Substitutions in a nanobody against an Actinomycetospora ankyrin repeat protein

The starting design is a nanobody that sits against helices and loops of its target, an ankyrin repeat domain-containing protein from Actinomycetospora.

Target sequence: MGDVEDAVTARDVVVGLVDAASRGLDDAVTALLHVSPSPGWDEVDLAFWSACRGGHLSTVEILFRHGAQLNRCQHHLGQTPLDAAIASGDEDLVRWLRVRGGSTAAGLRRP

Starting nanobody: QVQLQESGGGLVQPGGSLRLSCAASGTIDSDYTMGWYRQAPGKERELVASIHDSGIAKYAESVEGRFTISRDNVKNTLYLQMNSLKPEDTAMYYCRDFGSNSWGQGTQVTVSS

Folding the sequences together gives this model.
Amino acid sequence: MGDVEDAVTARDVVVGLVDAASRGLDDAVTALLHVSPSPGWDEVDLAFWSACRGGHLSTVEILFRHGAQLNRCQHHLGQTPLDAAIASGDEDLVRWLRVRGGSTAAGLRRP
Amino acid sequence: QVQLQESGGGLVQPGGSLRLSCAASGTIDSDYTMGWYRQAPGKERELVASIHDSGIAKYAESVEGRFTISRDNVKNTLYLQMNSLKPEDTAMYYCRDFGSNSWGQGTQVTVSS
Repeated sequence: MGDVEDAVTARDVVVGLVDAASRGLDDAVTALLHVSPSPGWDEVDLAFWSACRGGHLSTVEILFRHGAQLNRCQHHLGQTPLDAAIASGDEDLVRWLRVRGGSTAAGLRRP
Repeated sequence: QVQLQESGGGLVQPGGSLRLSCAASGTIDSDYTMGWYRQAPGKERELVASIHDSGIAKYAESVEGRFTISRDNVKNTLYLQMNSLKPEDTAMYYCRDFGSNSWGQGTQVTVSS
């Protein structure tokens, strides 16, 4: 009895902003952006990248409205949000980023 | 489109204060973030403070406790109150609207004896 309820509850557990963003959980992302103290820029930017990697356009839009940096490269990945979106295969998300000035990491390195 | 104009920069002594303003005109979407960036000579432009339409503000560690970002949605104006200014705060300061990805032309802040 408890194991079944725990398993269902564990499936819905959100461990933080980045986890919620990677899974496209818009309501959780919105709630976590408004906790006190609010997430800092590094966490918002990683969540933004993670939502792009997951192909979650609605989540990407929420995070962008909260100040996610469109072209922030993730430190050890060498990837921008556009790189992650291309990897996701979601063409609507890729277009959404490009029209707003999103660039690949390779594109940003061009002089 | 959104047009941004910064003002309020100038020359001040260390420990002094300045208040920057950024007047926004054009179509401004609600539920977006605005921010102040700065660029010192020979350095990359860096985000100094941001504020979301909900009022949530964030700051770089180097300015936290000294700078306050605010916005007046009636006047469509973004502010940066800068107190306890230091020589390392010397930079061109830029206003940005994230929604339209618009930038102002900048206002110079110089902190020097």

All structures and outcomes here are computed predictions, untested by experiment. Numbering is sequential along each chain, and residues are the nanobody's unless called the target's.

In CDR1, D31 forms a salt bridge with target R65, Y32 lies against target F64 and R65, and T33 hydrogen-bonds to the target backbone at R65 and G67. In CDR2, H52 hydrogen-bonds to target H66 and I56 rests on target H34. S50, K58 and framework residues L47 and A60 surround target W41, while F98 in CDR3 covers target G67. This design is the first parent sequence, and any variant that improves on the parent replaces it.

1. What does H52F do in CDR2? Result: a large predicted loss. H52 hydrogen-bonds to target H66, which a phenyl ring cannot do. Losing that bond may be why the variant has no reliable placement on the target.

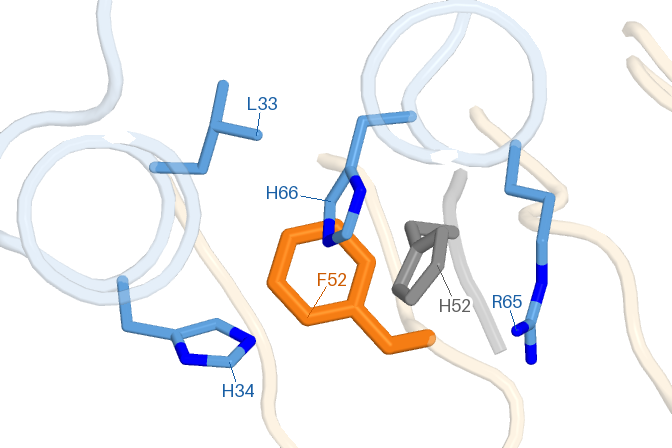
H52F near target L33, H34, R65 and H66, with the old side chain gray, the new one orange and target residues blue. Only one of the repeated predictions is pictured each time, with dashes for its possible hydrogen bonds; some don't hold up in repeat predictions, and the text doesn't count them.

2. How does S54T fare in the same loop? Result: predicted binding is much weaker. S54 only grazes target H34, and threonine adds just a methyl group, yet the complex becomes uncertain. The contacts do not explain this.

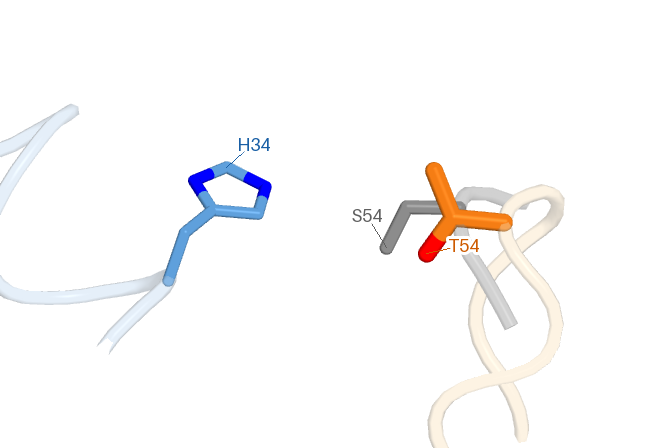
S54T beside target H34.

3. What follows from Y32W with K58V? Result: predicted binding is greatly reduced, with no dependable pose. Tryptophan may be too bulky against target F64 and R65, or valine too short to replace lysine along target G40 and W41.

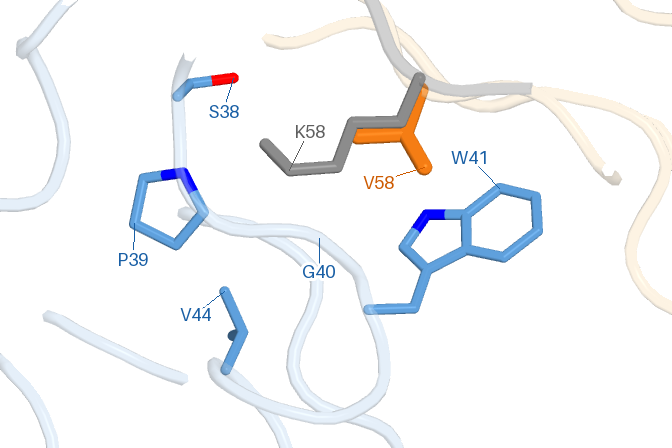
K58V near target G40 and W41, with the variant laid onto the parent's pose.

4. And if K58V comes with T33Y? Result: a large predicted loss, and no settled placement. The small T33 bonds closely to the target backbone at R65 and G67, where a tyrosine ring may not fit, though K58V could also contribute.

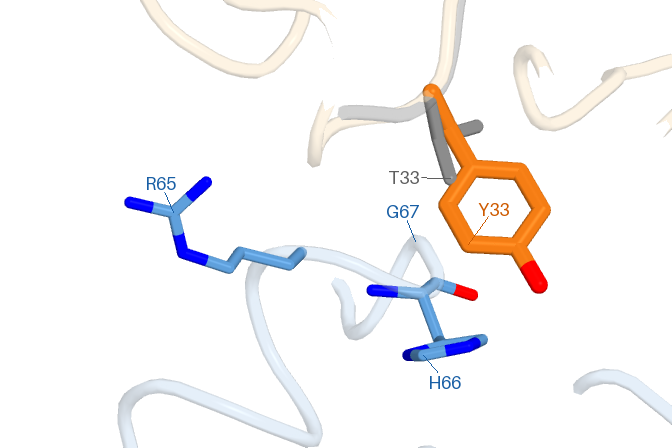
T33Y near target R65, H66 and G67, overlaid on the parent's pose.

5. What is the effect of S50M in CDR2? Result: much weaker predicted binding. S50 touches and hydrogen-bonds to target W41. Methionine is longer and has no hydroxyl, either of which might explain why no clear pose emerges.

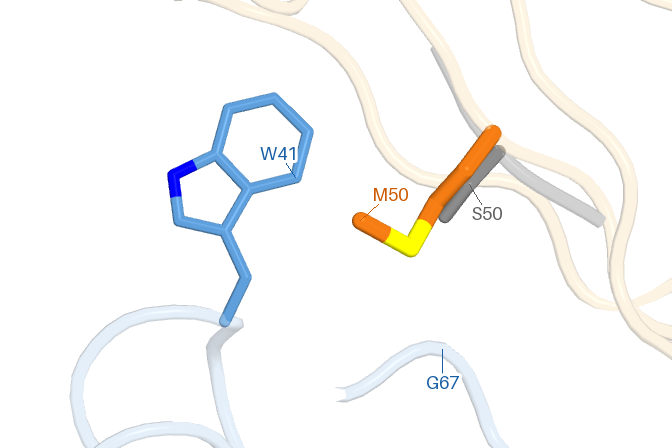
S50M with target W41 and G67.

6. How do K58Q and F98Y act together? Result: predicted binding falls sharply, and the placement is unreliable. Glutamine removes the charge beside target G40 and W41, and tyrosine adds a hydroxyl to the ring covering target G67. Their effects cannot be separated.

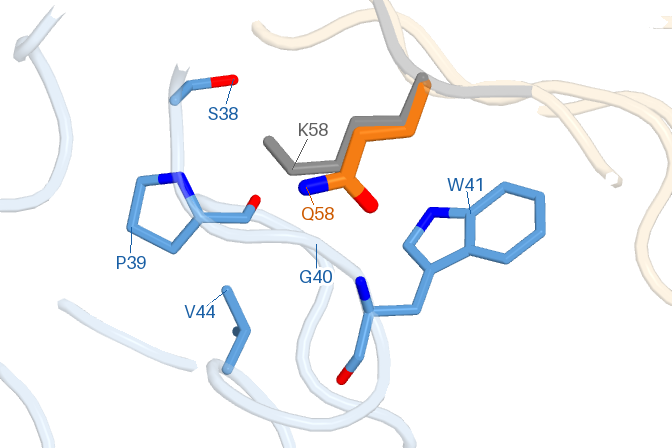
K58Q near target G40 and W41, overlaid on the parent's pose.

7. What happens when S54T is paired with I56D? Result: a predicted gain, and both enter the parent sequence. T54 now rests on target H34, as I56 did, while D56 hydrogen-bonds to the side chain and backbone of target S38. K58 also gains a bond to that backbone. T33 trades a bond to the target backbone at R65 for one at H66, while S30 and H52 lose their bonds to target R65 and H66, respectively. Since S54T alone is a predicted loss, aspartate appears to make the difference, probably by anchoring CDR2 to a polar target loop.

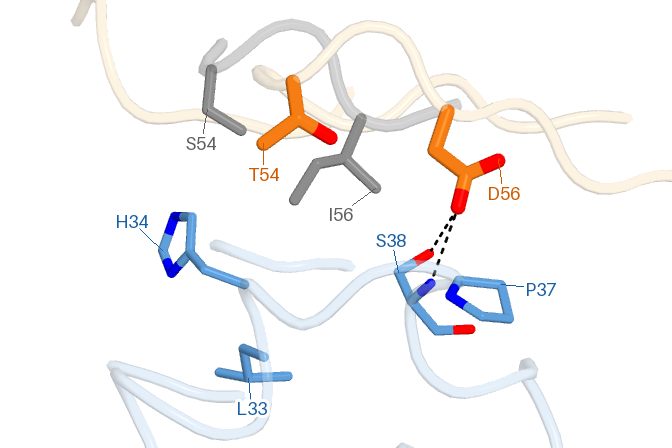
I56D and S54T with target H34, P37 and S38.

8. What do Y32P and F98L do? Result: a large predicted loss, leaving the complex poorly defined. Y32 only brushes target R65 in this parent, but proline could distort the backbone next to T33. Leucine, meanwhile, removes the flat ring over target G67.

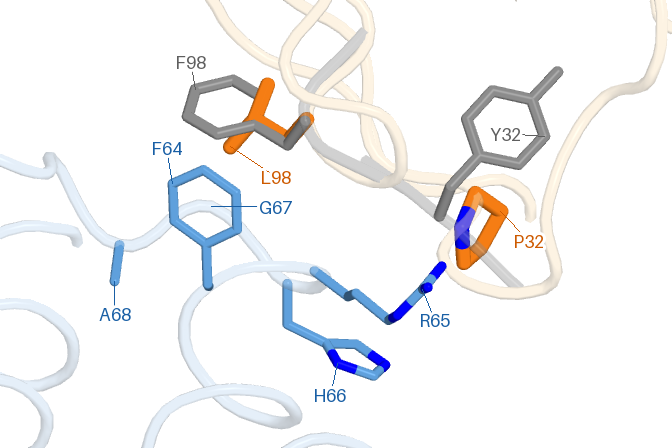
F98L and Y32P near target R65, H66 and G67, overlaid on the parent's pose.

9. How does D31G with S50I compare? Result: predicted binding is far weaker, with no trustworthy pose. In the parent, D31 hydrogen-bonds to target H66 and S50 to target W41. Glycine may loosen CDR1, and isoleucine, like methionine, may crowd the target tryptophan.

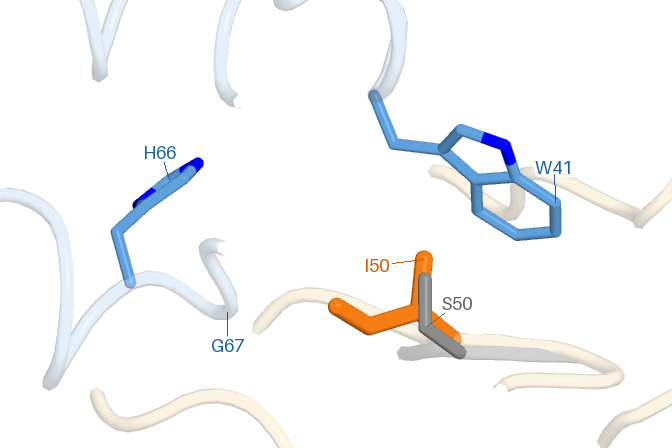
S50I with target W41, H66 and G67.

10. What does D53S change in CDR2? Result: predicted binding is improved, and S53 is carried forward. D53 lightly touches target H34 and H66, and serine only the former. The new contacts arise elsewhere, between A60 and target W41 and between F98 and target R65. A small neutral residue here may let the whole nanobody settle closer.

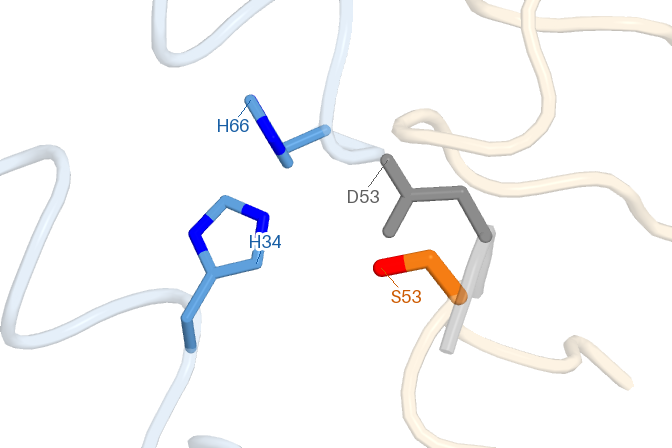
D53S near target H34 and H66.

11. What comes of S30K with H52F? Result: a predicted loss. Neither residue at position 30 holds a lasting contact. H52 bonds to the backbone of target L33 and lies against target H34, S38 and H66, of which phenylalanine keeps only S38. New contacts from T54 and K58 to target S38 apparently do not compensate.

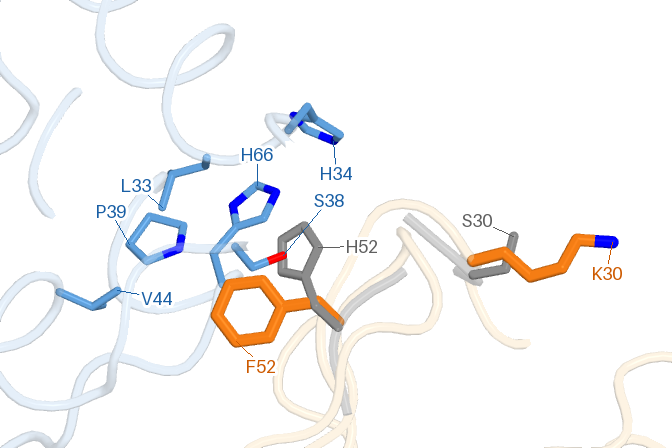
H52F and S30K with target L33, H34, S38 and H66.

12. What about T54D with D56S? Result: predicted binding is greatly reduced, and the pose is uncertain. The carboxylate leaves position 56, which meets target P37 and S38, and replaces the threonine against target H34. Its exact location seems to matter, since net charge is unchanged.

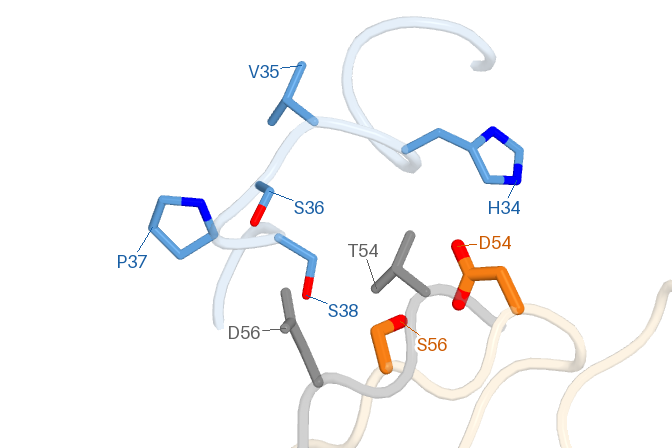
D56S and T54D with target H34, P37 and S38.

13. How does H52F fare alongside D31L? Result: predicted binding is stronger, and both join the parent sequence. L31 keeps the backbone hydrogen bond to target H66 and adds one to target H34. F52 gives up histidine's contacts with target L33, H34 and H66, but lies against target S38 and now W41. T54 gains a bond to target S38, and D56 one to target S36. Given the earlier H52F variants, phenylalanine seems to depend on its surroundings, and neither substitution earns the credit alone.

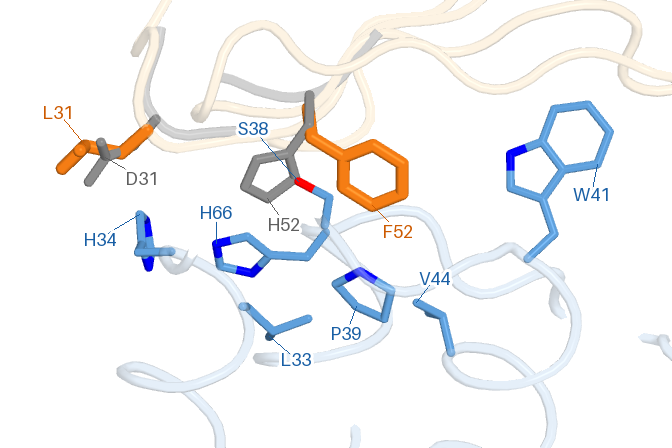
H52F and D31L with target H34, S38, W41 and H66.

14. What if L31D and S53D restore both aspartates? Result: a large predicted loss. Position 31 loses its bonds to target H34 and H66 and merely skims target R65, while position 53 remains marginal. Y32 leaves target H66, and the bonds just gained by T54 and D56 disappear. The added charges may shift both loops.

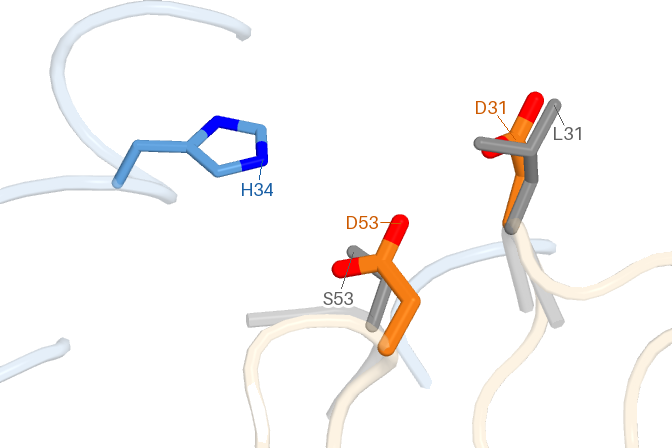
L31D and S53D with target H34, the parent laid onto the variant's pose.

15. What do T33Y and D56Q do together? Result: predicted binding is much weaker, without a reliable placement. Both replace short hydrogen-bonding residues, T33 at target R65 and H66, and D56 at target S36 and S38. A longer side chain could disrupt either site.

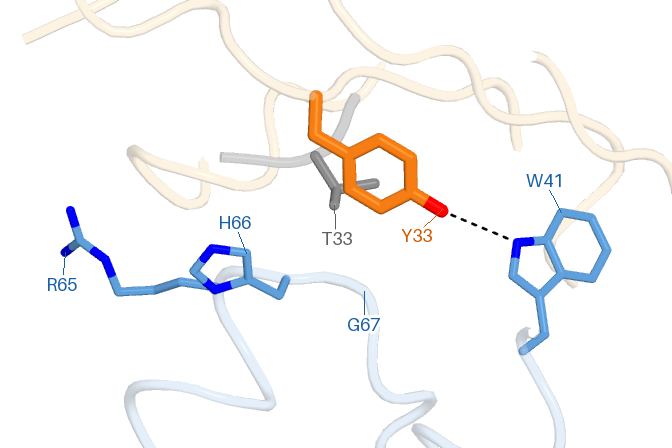
T33Y with target W41, R65, H66 and G67.

16. How does S53D with D56S turn out? Result: predicted binding drops steeply, and no firm pose is found. S53 makes only faint contact with target L33 and H34, whereas D56 bonds to target S36 and S38. Both substitutions undo part of an earlier gain, so either could contribute.

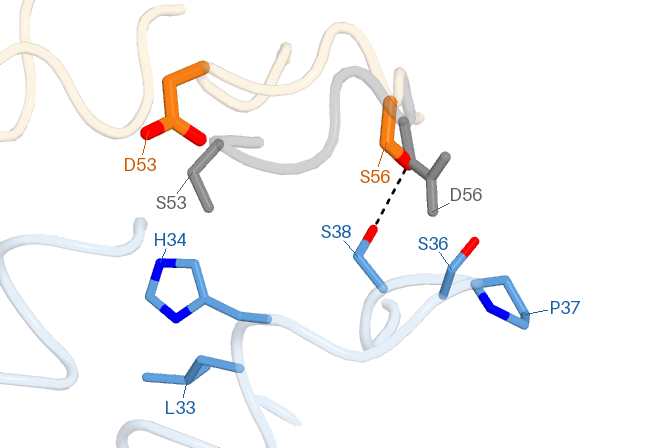
D56S and S53D with target L33, H34, S36 and S38.

17. What is the effect of L31I with S53R? Result: a large predicted loss. Neither new residue keeps steady contact, so position 31 no longer bonds to target H34 and H66. G99 also loses its backbone bond to target R65. Isoleucine's branching near the backbone or arginine's bulk may displace the loops.

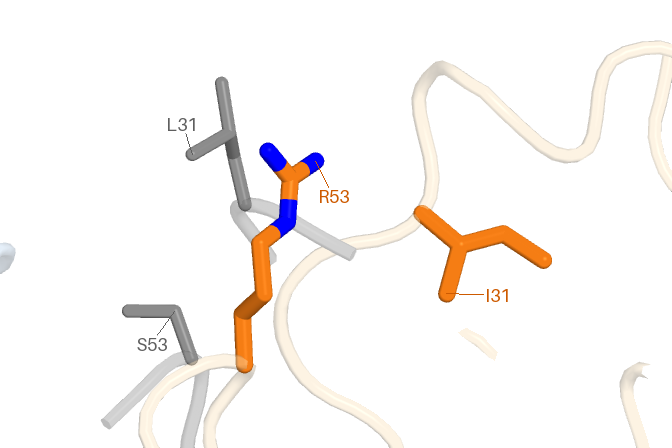
L31I and S53R, with the parent laid onto the variant's pose.

18. What does G99Y do in CDR3? Result: predicted binding is far weaker, and the placement is doubtful. G99 bonds through its backbone to target R65, an arrangement that may need glycine's flexibility or small size.

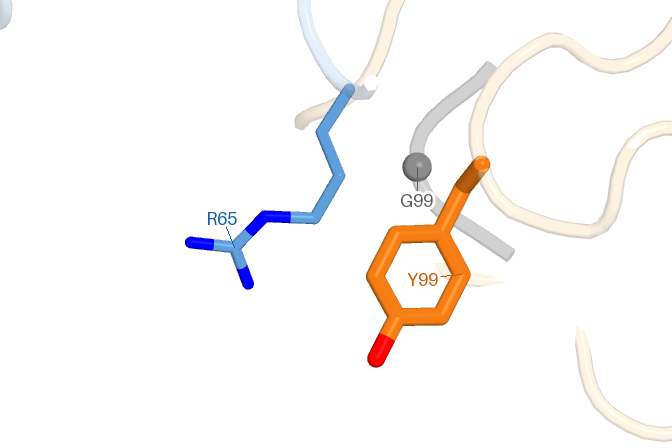
G99Y beside target R65.

19. How does D56S behave alone? Result: a large predicted loss, with no well-defined complex. Serine is shorter and uncharged, and probably cannot reproduce aspartate's hydrogen bonds to target S36 and S38. This single substitution supports a central role for D56.

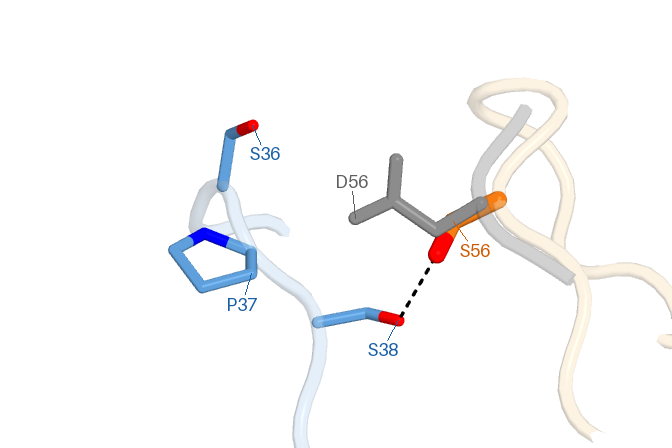
D56S with target S36, P37 and S38.

The best design overall is variant 13, which carries D31L, H52F, D53S, S54T and I56D. Its interface is modelled with confidence, and its predicted binding is much stronger than the starting design's.

Final nanobody: QVQLQESGGGLVQPGGSLRLSCAASGTIDSLYTMGWYRQAPGKERELVASIFSTGDAKYAESVEGRFTISRDNVKNTLYLQMNSLKPEDTAMYYCRDFGSNSWGQGTQVTVSS

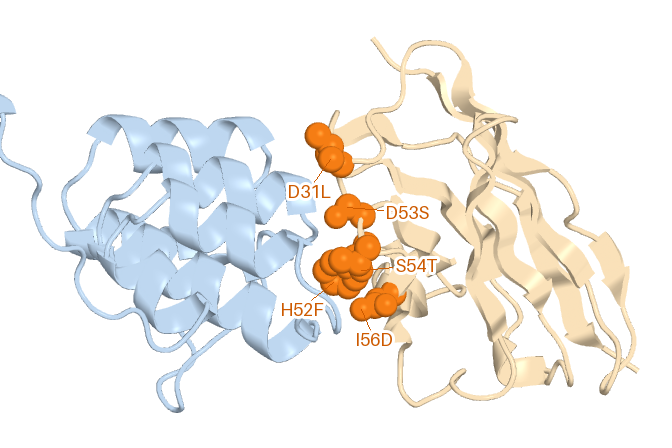
The final complex, with the target pale blue, the nanobody pale orange and side chains that differ from the start as orange spheres.

Against this target, the predictions favor a binder that holds three neighboring patches. At the target's S36 to S38 loop, they favor aspartate at 56, accompanied by threonine at 54 and a small neutral serine at 53. Around target W41, they favor a small hydrogen-bonding S50, with packing from L47, K58 and A60, and from F52 when L31 is also present. Along target R65 to G67, they favor backbone hydrogen bonds from L31, T33 and G99, with the aromatic rings of Y32 and F98 alongside.

The predictions argue against bulky residues at 50 and 99 and against giving up the carboxylate at 56. On the weaker evidence of paired substitutions, they also disfavor tyrosine at 33, arginine at 53 and replacing K58. Positions 52 and 54 are best judged with their neighbors, since the same substitution appears in both predicted losses and predicted gains.